# A minibinder on the surface of ribonuclease H

The starting design, a 65-residue minibinder, laid its first strand alongside a strand of ribonuclease H from Aeromicrobium, while its other strands and loops met the surrounding helices.

Target: MTLARTHTAVLELGGAIVVGTDGSCVTNPGPTGWAYVADDGTSACGGLLQGTNNIGELLAVENALRDFADRPLVIQADSSYTIGCSTTWAGGWARNGWRNSKKEIVANVEIVQAIYALMQARRDTGAPVFFQKVKAHLTDLTVWPLNVAADALAGQASARAARGDVTEVRTTGLLSGTNG

Starting binder: MIIKYKKKIKDLEVFDDPDIDMVLGPQEEDENGDFFLLYVIKEDGKYKIYKYNFKTKKSELLKEI

Here is the predicted structure of the unmutated complex.
Amino acid sequence: MTLARTHTAVLELGGAIVVGTDGSCVTNPGPTGWAYVADDGTSACGGLLQGTNNIGELLAVENALRDFADRPLVIQADSSYTIGCSTTWAGGWARNGWRNSKKEIVANVEIVQAIYALMQARRDTGAPVFFQKVKAHLTDLTVWPLNVAADALAGQASARAARGDVTEVRTTGLLSGTNG
Amino acid sequence: MIIKYKKKIKDLEVFDDPDIDMVLGPQEEDENGDFFLLYVIKEDGKYKIYKYNFKTKKSELLKEI
């Protein structure tokens, strides 16, 4: 089965979980948060005492891929860097020993490698991943509610990291409320 | 549409093109060793899946659904 046929089935029949992702830094570099928010009510966030905006955004994608490893996904991100690392550049880096054209190890290579491996594993399980670039227009934030929510959670996580607390928090079922 | 217009405009990456809805990954090599990336455009309630070739900078329509 070709990759296009698997993605075609998801597009026709649905069933992908849509996940907003974001990272946040108090200062860049500095205390950093990451978060994802999924349309099934699942969310996660965590922090680093010292990171960058790019690291936070990559960690959000990595955790979404890991936490939903057997589910078709649409990952929404507003970072060209993050989407590029996840979809476009890593194949060439993998073929070139994870070095850029200057023969230097690619930045954030451990996170990028983890994302690449998680995406390759999905080809074997038939759980396709689509990346959707959030088209940032500040006047219409309701178009991207999952990314707005992920931004808020990532910001809360970076604020906790600034106080020394990098605890990860994962929550399920929030969109259905507390009645279960 | 991006088929005949997807040449290198301001070094825009495929995933930054405002006409593209979604990108699939990771990029792969074809039989000629050319890297390519699949992407999706949603038009009129239908999906079109394209293959972008990084060497030629051109897209080929693979499927409509």

Binder Val23 paired backbones with target Phe131, and binder Glu28 and Glu29 formed salt bridges with target Arg123 and Arg95. All structures and binding effects here were computed, not measured. Each mutant carried two swaps in the binder and was compared with the template, the best design up to that point.

## The first strand and its flanking loops

I20P+L24R replaced Ile20, whose backbone hydrogen-bonded to target Lys135, and Leu24, which lay against target His7 and Phe130. The pair greatly weakened predicted binding, and no reliable pose emerged. Proline may have strained the loop, or arginine may have put a charge on a nonpolar patch.

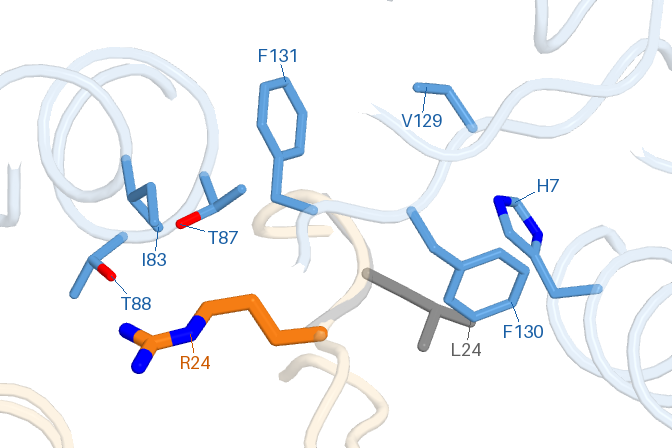
L24R near target His7 and Phe130, with the old side chain gray, the new one orange and target residues blue. Dashes in these pictures mark polar contacts in a single prediction; a bond that most other predictions lack is treated as absent in the text.

V14P+Q27S altered two loop residues: Val14 had no lasting contact, while Gln27 hydrogen-bonded to the backbone of target Thr87 and Thr88. The modelled grip tightened, and this mutant became the template. Ser27 kept those bonds and also reached target Gly91, while binder Gly25 paired with target Val129. A short hydroxyl side chain probably fitted closer to the target backbone, though Pro14 may have helped by stiffening its loop.

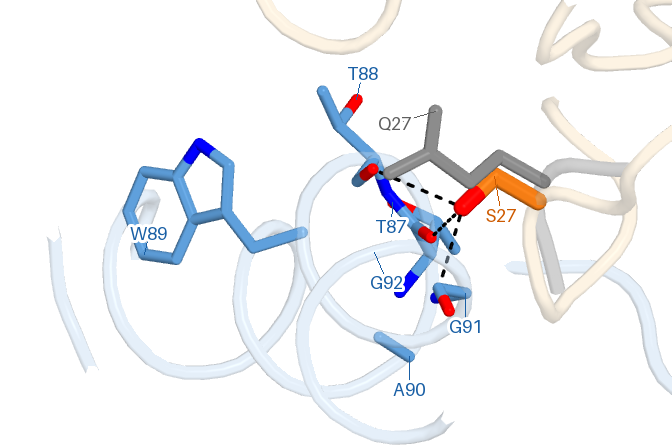
Q27S beside target Thr87, Thr88 and Gly91.

E13D+E28D shortened Glu13, which grazed target Thr88 and Trp89, and Glu28, the partner of target Arg123. What it produced was essentially unaltered predicted binding, so the template stayed. In a shifted pose, Asp28 kept the salt bridge and Asp13 reached target Ser80 and Lys133, but binder Asp16 lost its bond to that serine. Gains and losses perhaps cancelled.

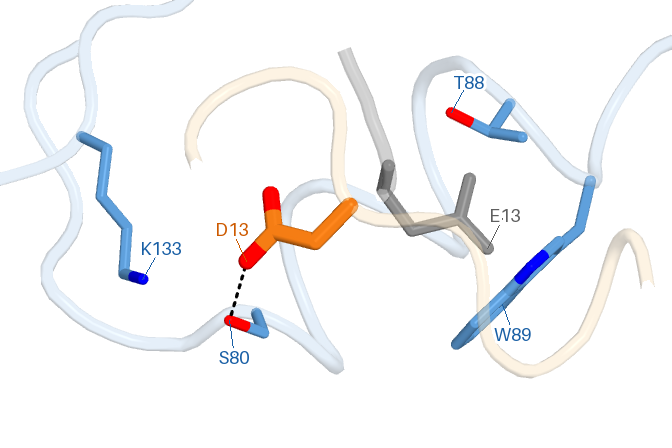
E13D among target Ser80, Thr88, Trp89 and Lys133.

F15Q+K63E replaced Phe15, a loop residue resting on target Ser80, Ile83 and Gly84, and Lys63, which had no regular partner. The computed verdict was beneficial, and both swaps entered the template. Gln15 retained the packing and added a hydrogen bond to target Thr88, suggesting that an amide suited this partly polar patch. Glu63 only brushed target Thr2, but its contribution could not be separated.

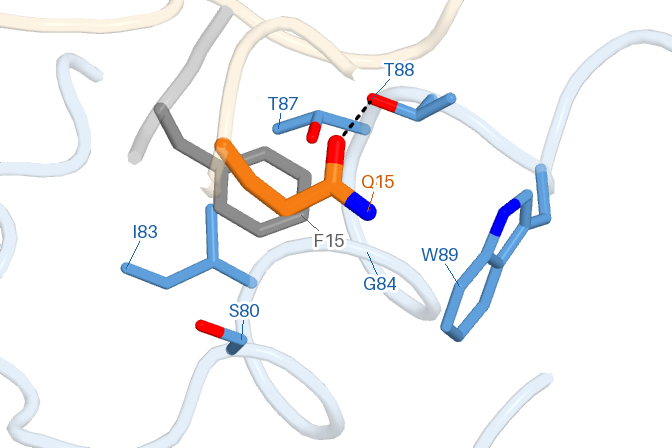
F15Q with target Ser80, Ile83, Gly84 and Thr88.

D21L+S27I changed Asp21, which skimmed target Phe131 through Lys133, and Ser27, bonded to target Thr87, Thr88 and Gly91. It made predicted binding far weaker. The binder shifted, with Leu21 pairing backbones with target Lys133 and the backbone of Ile27 bonding to target Gln120. Losing the serine's hydrogen bonds was a likely cost.

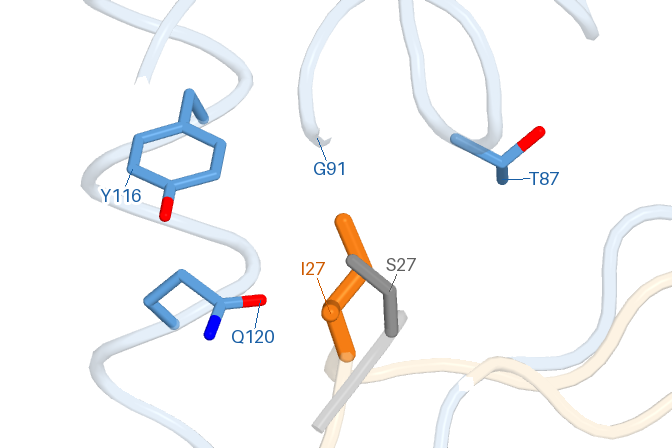
S27I near target Thr87, Gly91 and Gln120, with the old binder laid onto the new pose.

E13L+P18L replaced Glu13, then hydrogen-bonded to target Trp89, and Pro18, whose backbone bonded to target Lys135. With these swaps, expected affinity fell steeply. Neither leucine found a stable partner, the pose moved, and binder Gln15 left its patch. The loop may have depended on proline's rigidity or glutamate's polarity.

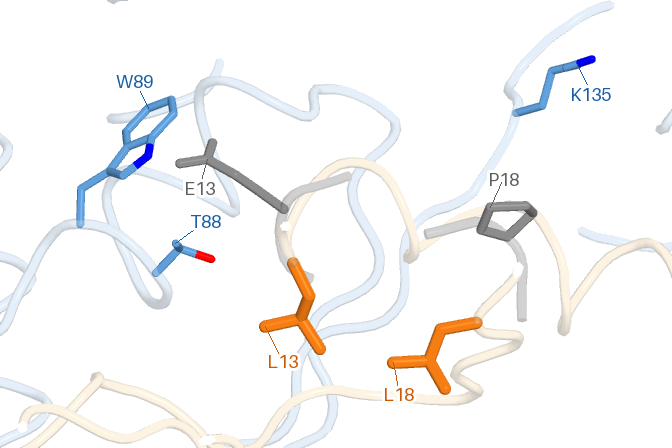
E13L+P18L with target Thr88, Trp89 and Lys135.

S27P+E29I removed the Ser27 hydroxyl from beside target Thr87 and Thr88, and the Glu29 charge from beside target Arg95. Together they sharply weakened modelled binding. Pro27 made only a backbone bond to target Arg123, and Ile29 held no contact. Proline lacks both a hydroxyl and a backbone NH, and isoleucine cannot form a salt bridge, so either could have been responsible.

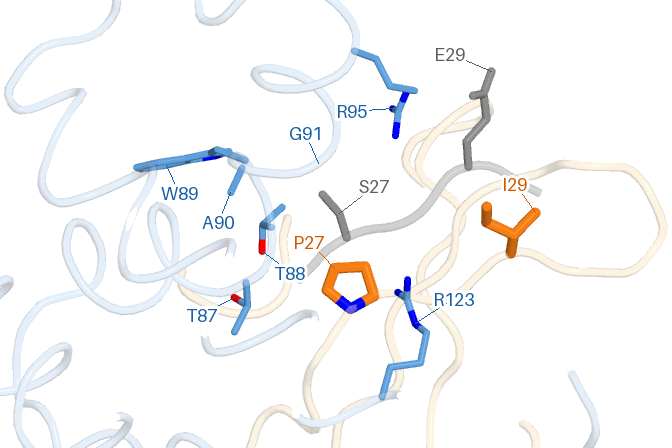
S27P+E29I near target Thr87, Thr88, Arg95 and Arg123.

## The face of the sheet

M22V+L37T altered Met22, which spanned target Leu11, Val74, Phe130 and Gln132, and Leu37, which covered target Thr87 and Thr88 from the third strand. The predicted grip loosened greatly. Val22 reached only target Phe130, and Thr37 only target Thr88. The shorter side chains apparently left the interface underfilled.

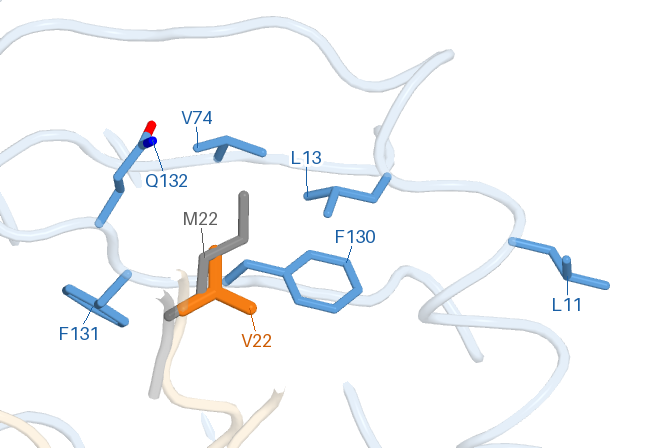
M22V among target Leu11, Val74, Phe130 and Gln132.

L24I+L38K changed Leu24, set against target His7 and Phe130, and Leu38, which scarcely reached target Leu3. What followed was tighter predicted binding, and the template took both swaps. Ile24 kept the same partners and Lys38 only grazed target His7, so their own contacts explained little. Binder Glu63, however, gained hydrogen bonds to that histidine, suggesting an indirect benefit.

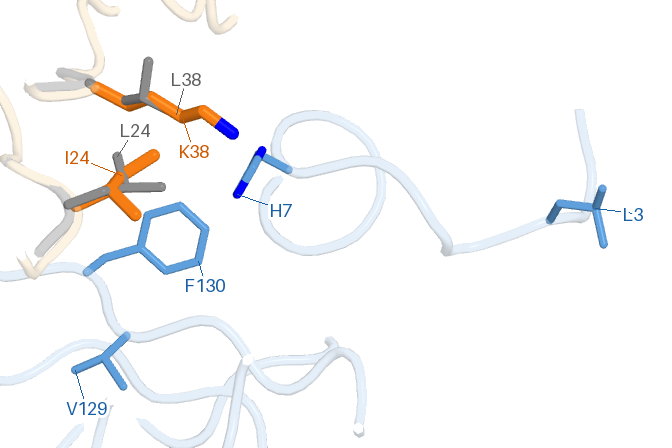
L24I+L38K near target Leu3, His7 and Phe130.

## The helix-facing loops and neighboring strands

P26E+E29I replaced Pro26, nestled against target Tyr116 and Met119, and Glu29, paired with target Arg95. The computed verdict was strongly detrimental, with no dependable pose. Putting a charge on a hydrophobic patch while removing a salt bridge plausibly cost too much.

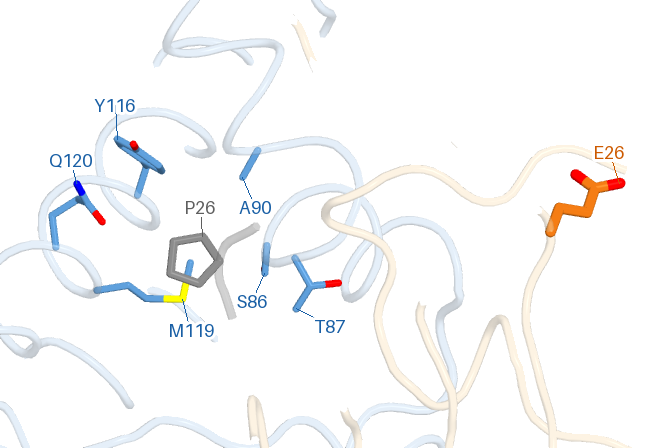
P26E near target Tyr116 and Met119, with the mutant laid onto the template's pose.

S27F+F54W enlarged Ser27, bonded to the target backbone around Thr88, and Phe54, which leaned on that same threonine. It made predicted binding much weaker. Trp54 kept its contact, whereas Phe27 lay on target Thr87, Ala90 and Gly91 without hydrogen bonds, and binder Glu28 lost its salt bridge. Bulk seemed a poor substitute for serine's polar fit.

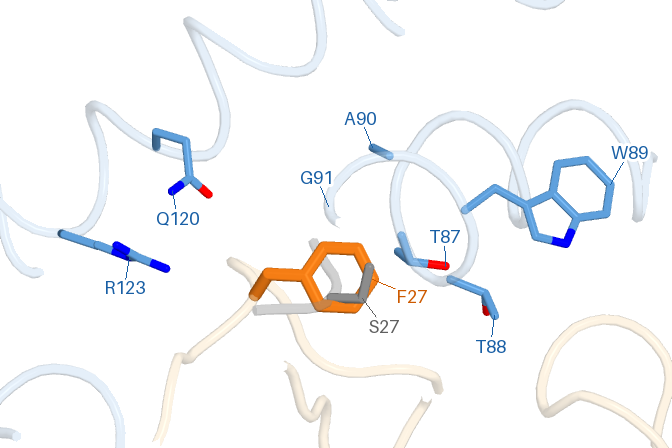
S27F beside target Thr87, Ala90 and Gly91.

E29V+V40N changed Glu29, the partner of target Arg95, and Val40, which sat on target Leu11 and Phe130. When the binder carried both, its expected affinity dropped sharply, and it could not be placed with confidence. The missing charge and an amide facing nonpolar side chains were both plausible causes.

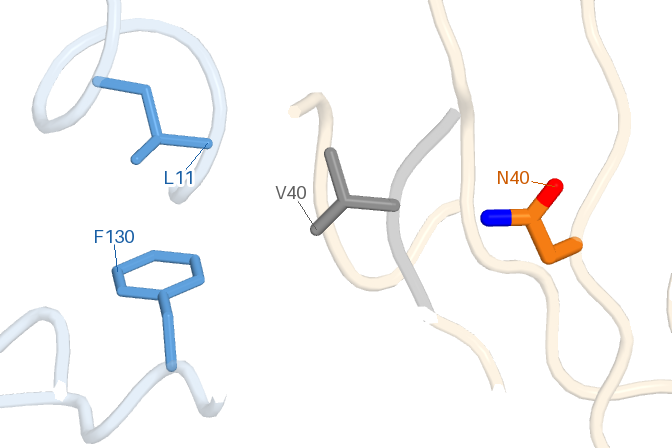
V40N near target Leu11 and Phe130, with the mutant laid onto the template's pose.

E13K+L37E reversed the charge of Glu13, bonded to target Trp89, and put an acid in place of Leu37, over target Thr87 and Thr88. The pair weakened predicted binding. Lys13 rested on target Thr88 instead, and Glu37 hydrogen-bonded to both threonines, while binder Met22 lost some packing. The new bonds may not have repaid the cost of stripping water from a carboxylate.

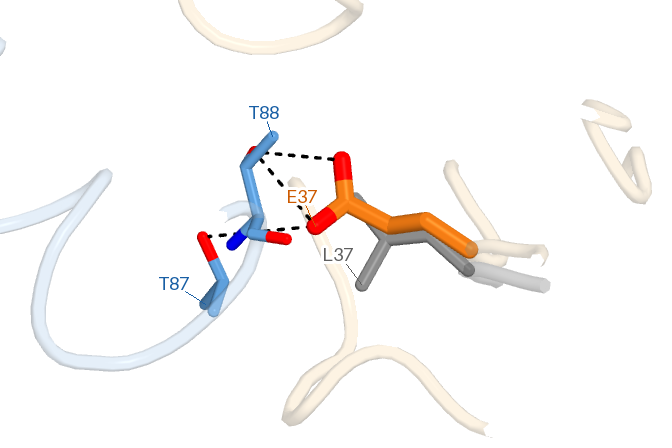
L37E against target Thr87 and Thr88.

E13D+E28G trimmed Glu13, beside target Trp89, and Glu28, paired with target Arg123. The modelled grip loosened. Asp13 still bonded to the tryptophan, but Gly28 had no lasting contact. Because E13D+E28D had been tolerated on an earlier template, the likelier cause was glycine, through the lost salt bridge or a floppier strand.

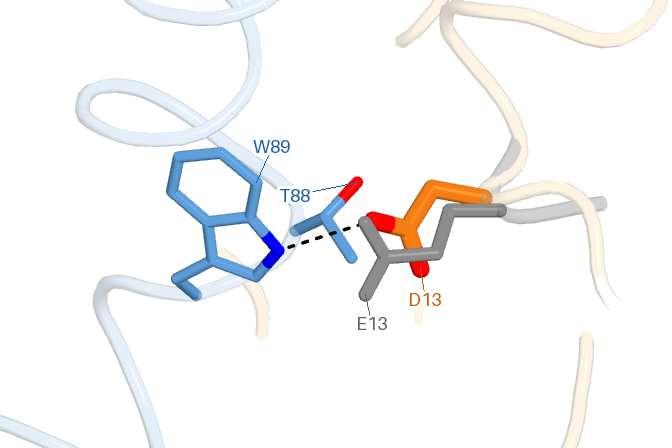
E13D beside target Thr88 and Trp89.

L37A+V40Y shrank Leu37, on target Thr87 and Thr88, and enlarged Val40, on target Leu11 and Phe130. What it produced was far weaker predicted binding. Ala37 hardly reached target Thr88, Tyr40 kept valine's partners, and binder Glu28 lost its salt bridge. A gap at one position, crowding at the other, or both may have unsettled the sheet.

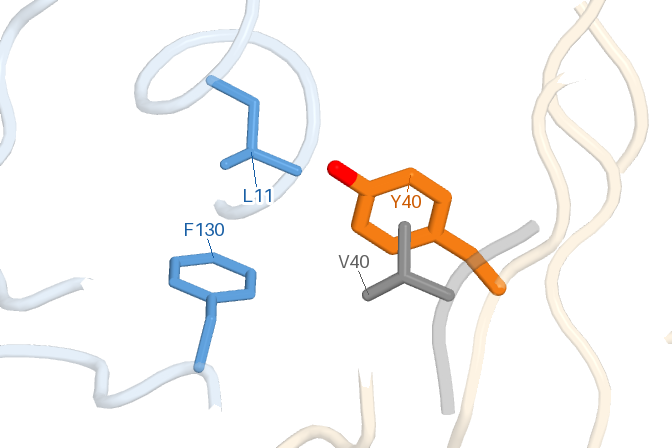
V40Y against target Leu11 and Phe130.

## The whole interface

The best design carried V14P+F15Q+L24I+Q27S+L38K+K63E. It was predicted to bind far better than the start, with a confidently modelled interface.

Final binder: MIIKYKKKIKDLEPQDDPDIDMVIGPSEEDENGDFFLKYVIKEDGKYKIYKYNFKTKKSELLEEI

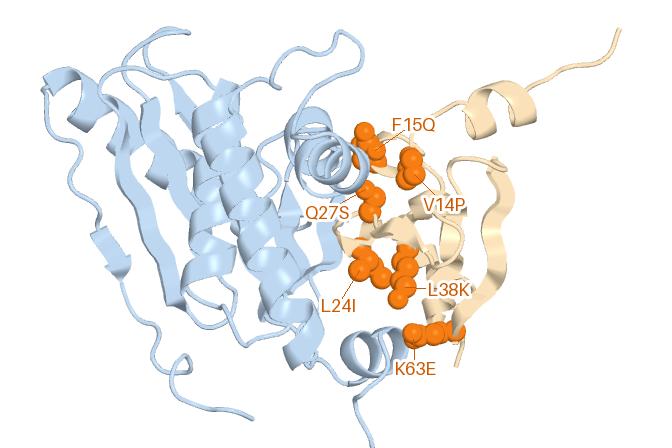
The final complex, with the target pale blue, the binder pale orange and side chains that differ from the start as orange spheres.

The predictions favored a binder strand paired through Val23 and Gly25 with target Phe131 and Val129, surrounded by well-fitted nonpolar side chains. On the binder, that meant long Met22 and branched Ile24 and Val40 around target Phe130, Pro26 against target Tyr116 and Met119, and Leu37 over target Thr87 and Thr88.

Among the binder's polar positions, they favored small Ser27 against the target backbone, Gln15 near target Thr88, Glu63 near target His7, and acids at 28 and 29 facing target Arg123 and Arg95. Since swaps came in pairs, each individual preference remained an inference. The predictions argued against bulky nonpolar residues or proline at binder position 27, shorter side chains at 22 or 37, charged or polar groups at the nonpolar contacts, and the loss of either arginine's acidic partner.